Interviewer: The target is the cell apoptosis-related protein from Vairimorpha.

Target sequence: MSNENKNDEILRQILDDRSYSSFGNLKHLNKDKFLKLQDMILEYYNTEHKRISYCEYLNIINKLEELTYKSEIRFKRKNDMFDLSDIE

Starting nanobody, numbered sequentially: EVQLVESGGGVVQPGGSLRLSCAASGSISSFILLAWYRQAPGKQRELVALIFGSGSTDSADSVKGRFTISRVNAKDTVYLQMNSLRPEDTALYYCYMLRVRGGVLPDYWGQGTLVTVSS

A model of the two together, with the target as the first chain:
Amino acid sequence: MSNENKNDEILRQILDDRSYSSFGNLKHLNKDKFLKLQDMILEYYNTEHKRISYCEYLNIINKLEELTYKSEIRFKRKNDMFDLSDIE
Amino acid sequence: EVQLVESGGGVVQPGGSLRLSCAASGSISSFILLAWYRQAPGKQRELVALIFGSGSTDSADSVKGRFTISRVNAKDTVYLQMNSLRPEDTALYYCYMLRVRGGVLPDYWGQGTLVTVSS
């Protein structure tokens, strides 16, 4: 059995298409951040009981980055860090 | 409006254990993430451990296997069990809680509790 499959079905329903696509890309690029973000998104939804707007999605990502910020002493590529707060 | 009060810090010998507590003045049921941070003098504040609303936990590599975060919602309290303490664990430890309220993510910090591991 796979919690990932059940969680994906829920996420598809609570995120808009833009957020869902962005979130799905993270699964393959940074699994650890994906799992942490998934937990935050699901709990956010369980608290608010509303679909999550793209702006709210970005706020959750930005907060996770703030909480788990690591020194970037080993810069290979900014995109390889999969930090959506840097996508501007 | 929510106040966080840490306790349980103190002086302990290397290899010893301490249990930190962080009591919230209100319900923690709306908090999506609870954490402990620490800061040693002259050093960058660092994340020690997280617990999510789901109950999932994570910890910094430097404390993995030695520190365990937990929560008891009925007491509005989060804990950090610290085992096999080392001198480098000496720091001021802060409780952190992240809330969801009306589409925003306000956060709350405690005042800190001092842990000293004397060699």

All structures and binding outcomes here are computed predictions, not measurements.

The first round pairs G103K and L105T in the binder's CDR3. What do the original residues touch?

Designer: Gly103's backbone hydrogen-bonds to the target's Tyr44 and Glu48, while Leu105 rests against its Tyr44, Asn59, Ile60 and Lys63. The pair is expected to hurt badly. No reliable pose emerges, and either mutation could be responsible. The starting design remains the baseline, the best so far, which each round builds on.

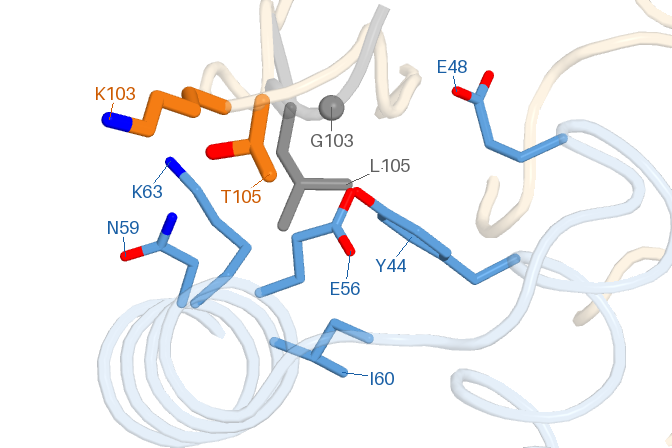
G103K and L105T on the earlier pose near target Tyr44, Glu48 and Lys63, with old side chains gray, new ones orange and target residues blue. Throughout, dashed lines are the polar contacts of just the one model drawn; a bond that most other predictions lack is treated as absent in the text.

Interviewer: What about G53K in CDR2 with L105H?

Designer: Gly53 only grazes the target's Glu43, and Leu105 sits as before. This should hurt severely, leaving no credible complex. Histidine may suit leucine's partly greasy site poorly, or lysine may crowd the interface.

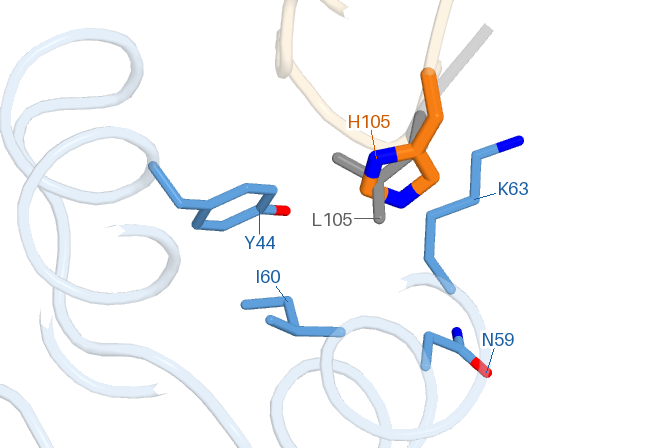
L105H near target Tyr44, Asn59, Ile60 and Lys63.

Interviewer: And I32K alone, in CDR1?

Designer: Ile32 lies against the target's Glu43. Lysine is expected to hurt greatly, and the binder cannot be placed with confidence. Despite the nearby acid, this position probably needs hydrophobic packing more than an opposite charge.

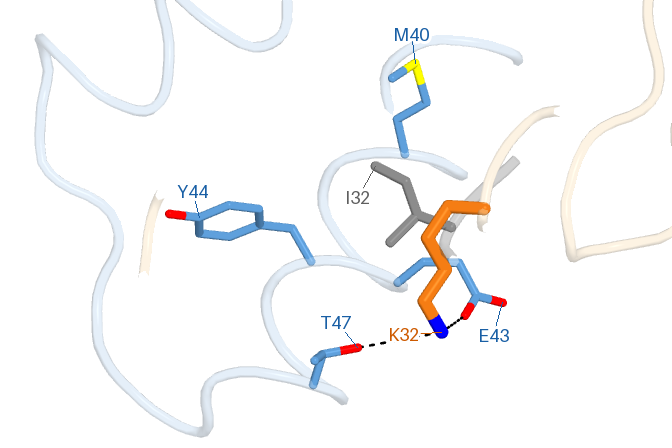
I32K near target Met40, Glu43 and Tyr44.

Interviewer: Suppose I32Y comes with L98F in CDR3?

Designer: Ile32 meets the target's Glu43, and Leu98 leans on its Lys63. The prediction is that they hurt heavily, with no dependable pose. One or both rings may be too bulky.

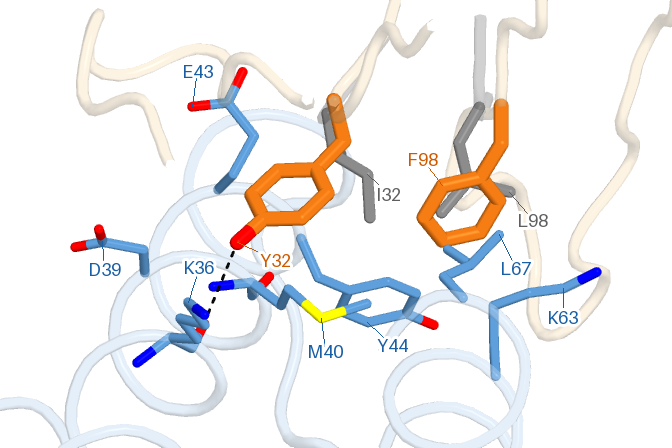
I32Y and L98F near target Met40, Glu43, Lys63 and Leu67.

Interviewer: How does Y96H fare?

Designer: Tyr96, at the base of CDR3, contacts the target's Leu67. Little change is expected, so the baseline stands. Histidine keeps that contact, while the pose shifts and the binder's framework Tyr37 also settles against Leu67. A smaller ring seems adequate.

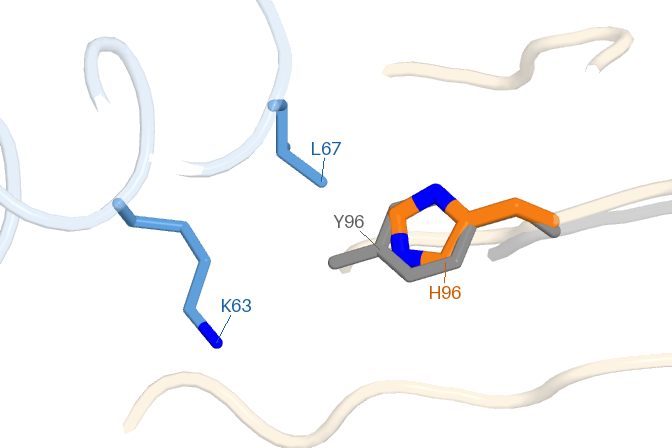
Y96H near target Lys63 and Leu67.

Interviewer: What does S56Y do in CDR2?

Designer: Ser56 hardly reaches the target's Asp39. Tyrosine is expected to help, and it enters the baseline. It hydrogen-bonds to the target's Asp32, probably because the long side chain carries its hydroxyl to an acid that serine cannot reach.

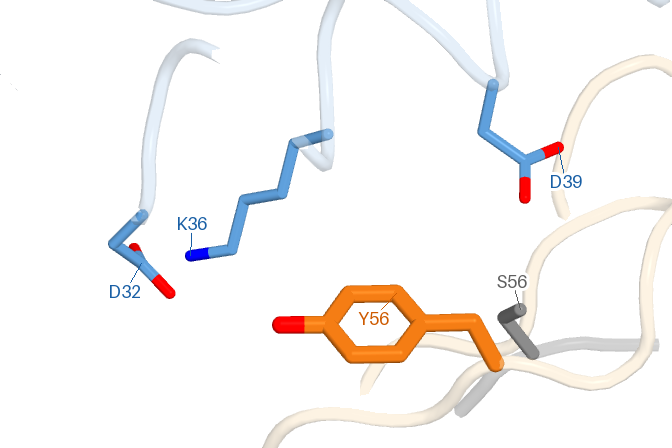
S56Y near target Asp32, Lys36 and Asp39.

Interviewer: Now take G103M with L105D.

Designer: Gly103 bonds to the target's Tyr44 and Glu48, and Leu105 nestles among its Tyr44, Ile60 and Lys63. These are expected to hurt a great deal, and no convincing pose remains. Burying aspartate in a leucine site is a plausible cost, though losing glycine may matter too.

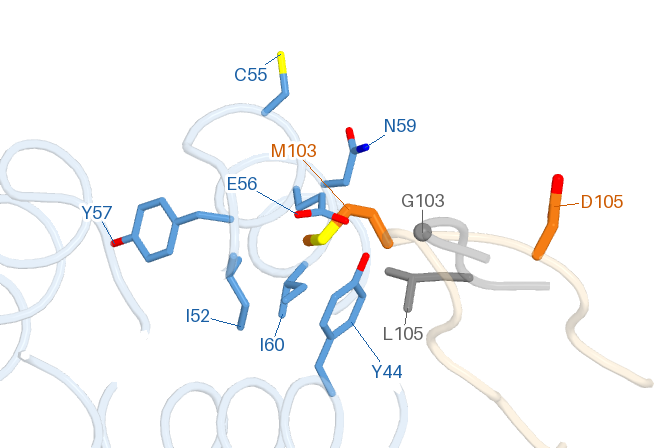
G103M and L105D on the earlier pose near target Tyr44, Glu56 and Ile60.

Interviewer: And Y56F with G102S?

Designer: Tyr56 bonds to the target's Asp32, and the backbone of Gly102, in CDR3, to its Glu48. The combination is expected to hurt. Phe56 merely brushes Lys36 and Asp39 on the target, and Ser102 scarcely meets Glu48. Each position loses its hydrogen bond, so either could explain the decline.

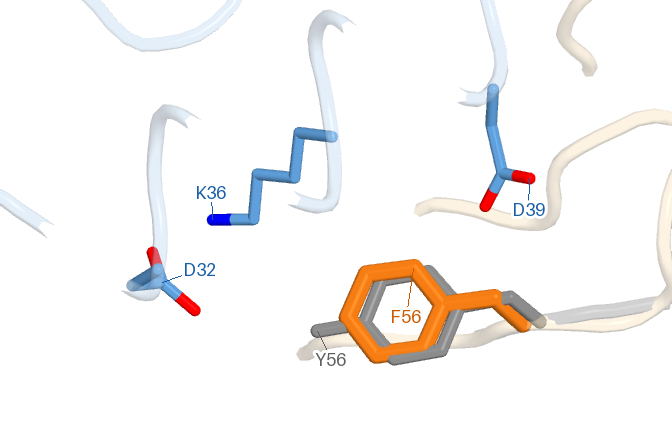
Y56F near target Asp32, Lys36 and Asp39.

Interviewer: What if Y56F accompanies L33R?

Designer: Tyr56 has its Asp32 bond, while Leu33, in CDR1, touches the target's Met40 and Leu67. This should hurt sharply, with no trustworthy pose. Arginine puts a charge against hydrophobic residues, a likely penalty on top of the missing hydroxyl.

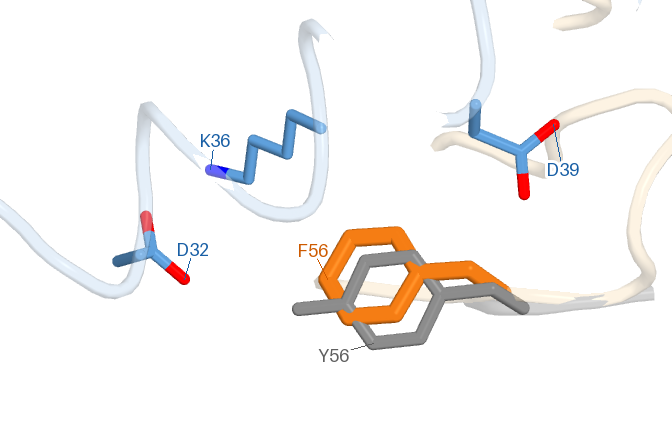
Y56F on the earlier pose near target Asp32, Lys36 and Asp39.

Interviewer: How about I32L?

Designer: In this baseline, Ile32 fits against the target's Met40, Glu43 and Tyr44. Leucine is expected to help and is carried forward. Its partners are the same, so the contacts don't explain the gain. Moving the branch away from the backbone may ease the fit.

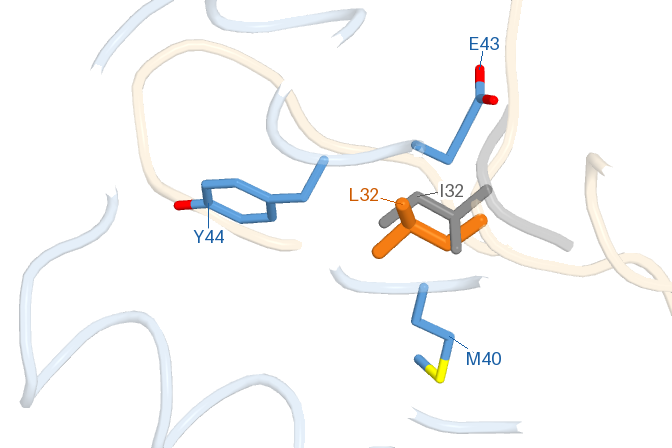
I32L near target Met40, Glu43 and Tyr44.

Interviewer: What happens with G53S and P106I?

Designer: Gly53 now skims the target's Asp39, and Pro106, in CDR3, has no lasting contact. Together they are expected to help, and both join the baseline. Ser53 presses against the target's Glu43 and hydrogen-bonds to it, while Ile106 still has no regular partner. The binder's Tyr37 gains packing with Leu67, but its Leu32 leaves Met40 and its Leu105 leaves Ile60. The new bond is an appealing explanation, yet replacing proline could also reshape the loop.

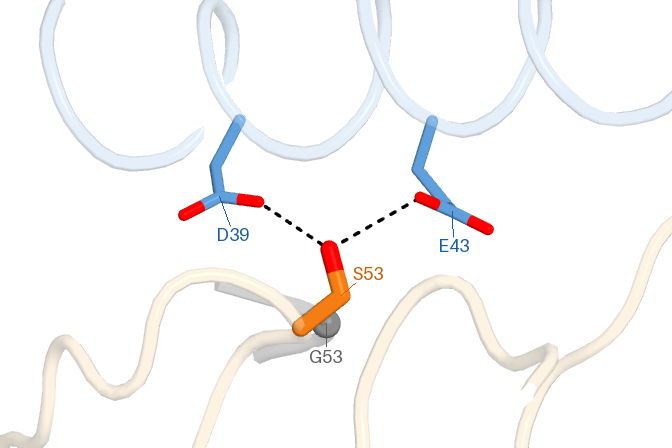
G53S near target Asp39 and Glu43.

Interviewer: And L105P by itself?

Designer: Leu105 covers the target's Tyr44, Asn59 and Lys63. Proline is expected to hurt badly, with no reliable placement. It shortens the side chain and constrains the backbone. Every variant replacing this leucine has fared poorly, which suggests it is an anchor.

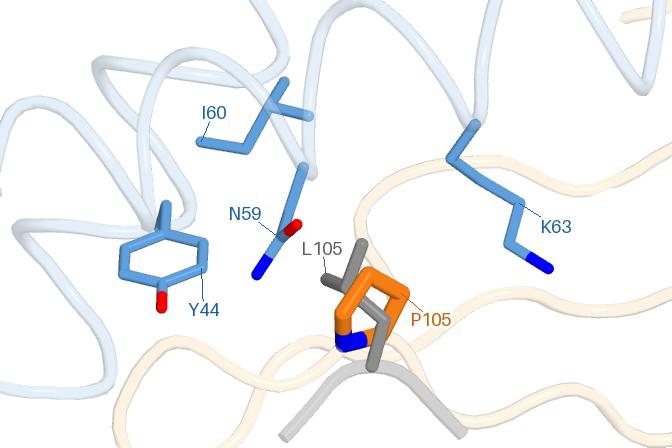
L105P on the earlier pose near target Tyr44, Asn59, Ile60 and Lys63.

Interviewer: What of L33Y with G103N?

Designer: Leu33 spans the target's Met40 and Leu67, and Gly103 makes its backbone bonds to Tyr44 and Glu48. The pair should hurt considerably. Tyr33 keeps only Leu67. Asn103 retains the backbone bond to Glu48, hydrogen-bonds to the target's Tyr44 and Glu56, and lies against the latter. Those bonds apparently cannot offset the lost Met40 packing or possible strain from replacing glycine.

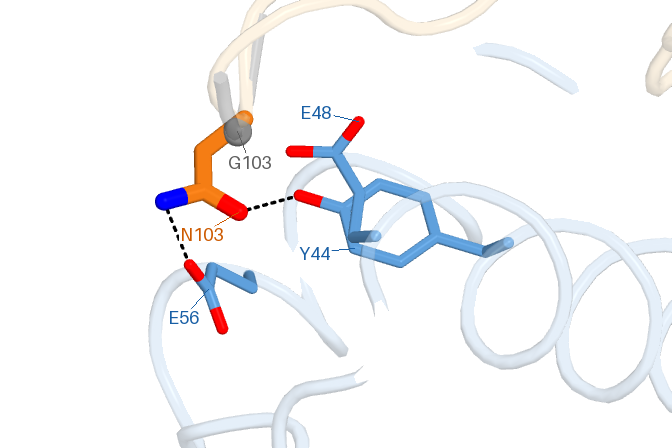
G103N near target Tyr44, Glu48 and Glu56.

Interviewer: Consider F52L in CDR2 with V104T in CDR3.

Designer: Phe52 lies across the target's Lys36, Asp39 and Met40, while Val104 has no consistent partner. They are expected to make little difference and aren't kept. Leu52 loses Met40, but the binder's Leu50 picks up Lys36, perhaps compensating. Thr104 remains unengaged.

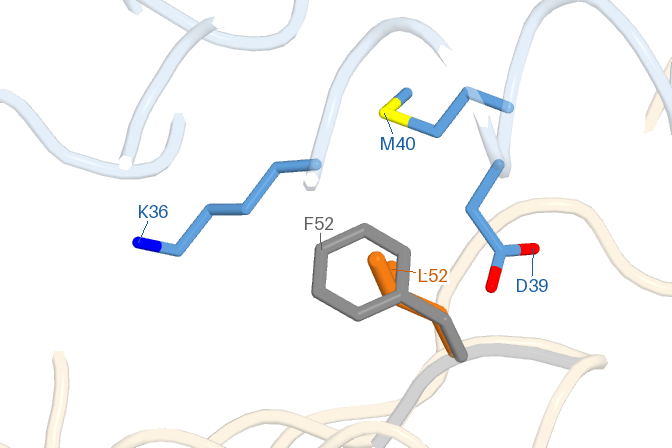
F52L near target Lys36, Asp39 and Met40.

Interviewer: Where does Y56N lead?

Designer: Tyr56 bonds to the target's Asp32 and rests on its Lys36. Predicted binding is about level, so tyrosine stays. Asparagine bonds to the target's Asp39 instead, and the binder's Leu50 again meets Lys36. Reaching either acid with a hydrogen bond may be enough.

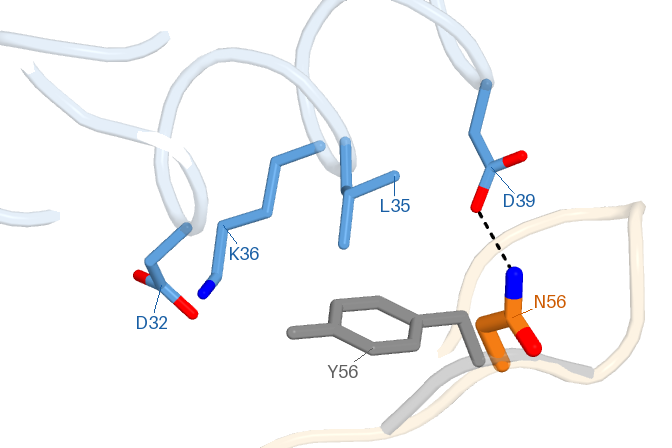
Y56N near target Asp32, Lys36 and Asp39.

Interviewer: And L98S?

Designer: Leu98 sits against the target's Lys63. Serine is expected to hurt severely, and no credible pose survives. Lysine's stem is hydrocarbon, and a small polar residue probably leaves it uncovered. Given the earlier variant containing phenylalanine, leucine may be about the size that fits.

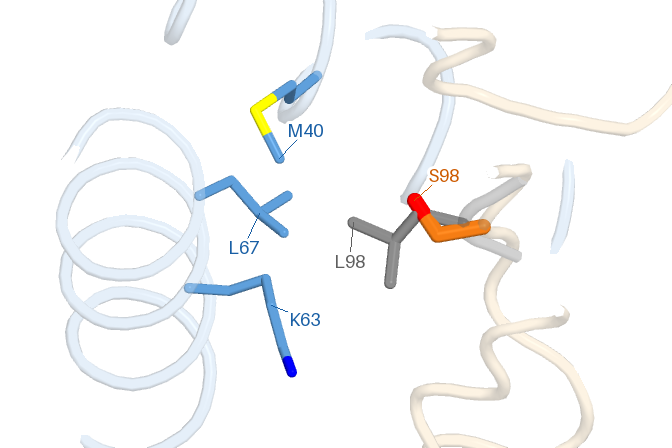
L98S on the earlier pose near target Met40, Lys63 and Leu67.

Interviewer: What does S54H bring to CDR2?

Designer: Ser54 hydrogen-bonds to the target's Asp39. Histidine should neither help nor hurt much, so serine remains. His54 bonds to Asp39 through side chain and backbone, and contacts the target's Asp39, Leu42 and Glu43. The binder's Phe52 also reaches Leu64, and its Ser53 adds a backbone bond to Asp39. Why these additions bring no predicted gain is unclear.

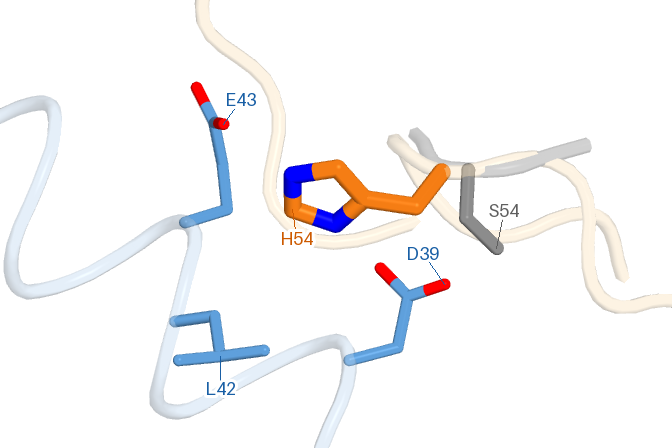
S54H near target Asp39, Leu42 and Glu43.

Interviewer: How do F52Y and R101D compare?

Designer: Phe52 contacts the target's Lys36, Asp39 and Met40, while Arg101, in CDR3, just grazes its Glu48. Essentially no change is expected, and the baseline holds. Tyr52 trades Asp39 for the target's Leu64, and Asp101 brings a like charge near Glu48. The binder's Ser53 swaps its Glu43 bond for a backbone bond to Asp39, and its Tyr56 loses Asp32 and Lys36. CDR2 seems able to settle in several comparable ways.

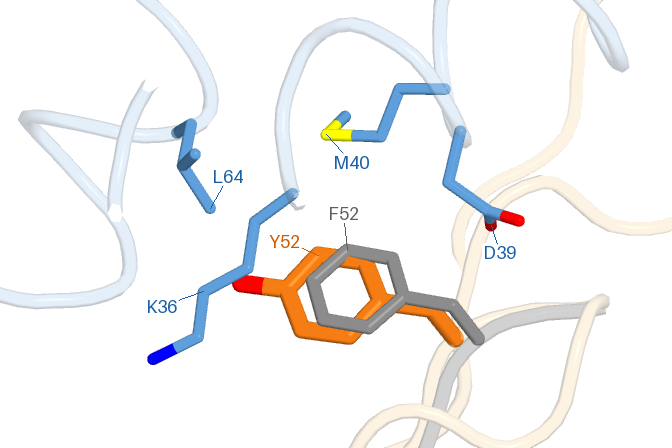
F52Y near target Lys36, Asp39, Met40 and Leu64.

Interviewer: And V100L with G103R?

Designer: Val100, in CDR3, touches the target's Tyr44, Thr47 and Glu48, beside Gly103's backbone bonds. The pair is expected to hurt greatly. Leu100 keeps valine's partners. Arg103 preserves the backbone bonds, forms a salt bridge with the target's Glu56 and bonds to its Arg51 backbone, but presses against its positive Lys50. The binder's Gly102 loses its Glu48 bond, its Tyr37 loses Leu67 packing, and its Leu32 trades Tyr44 for Met40. Added bulk may displace the loop, though neither mutation is isolated.

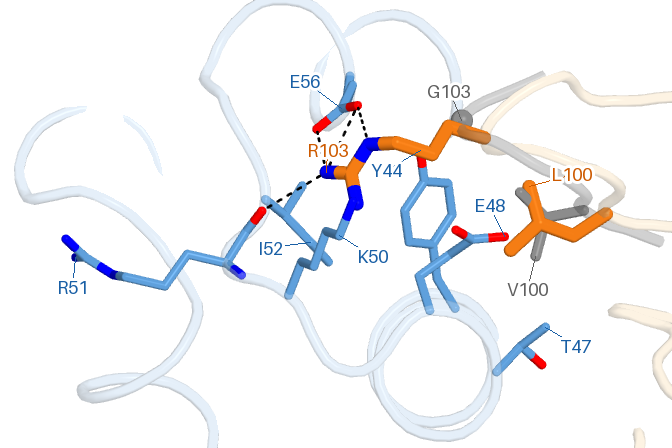
V100L and G103R near target Tyr44, Glu48, Lys50 and Glu56.

Interviewer: Which design comes out best overall?

Designer: The one carrying I32L, G53S, S56Y and P106I. It has a confidently modelled interface and is expected to bind far better than the start.

Final sequence: EVQLVESGGGVVQPGGSLRLSCAASGSISSFLLLAWYRQAPGKQRELVALIFSSGYTDSADSVKGRFTISRVNAKDTVYLQMNSLRPEDTALYYCYMLRVRGGVLIDYWGQGTLVTVSS

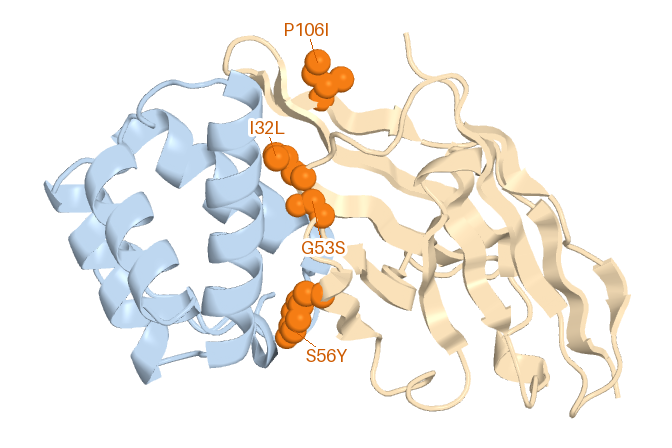
The final complex, with the target pale blue, the binder pale orange and side chains that differ from the start as orange spheres.

Interviewer: What does this target want from a binder?

Designer: The predictions favor medium-sized hydrophobic side chains against its helices. That means binder leucines at 32 against Glu43 and Tyr44, at 33 against Met40 and Leu67, at 98 against Lys63, and at 105 against Tyr44, Asn59 and Lys63. Around them, the binder's Val100 meets Tyr44, Thr47 and Glu48, its Tyr37 and Tyr96 flank Leu67, and its Asp58 and Asp107 form salt bridges with Lys36 and Lys63.

In CDR2, they favor neutral hydrogen-bond donors facing the target's acids: Ser53 toward Glu43, Ser54 toward Asp39 and Tyr56 toward Asp32. Binder positions 52, 54, 56 and 96 tolerate some alternatives.

They also favor keeping the binder's Gly102 and Gly103, whose backbones hold the target's Glu48, although those were only changed alongside other mutations. Avoid charged or small polar residues and proline at the leucine sites, and be wary of large rings there. Extra contacts alone do not guarantee better predicted binding.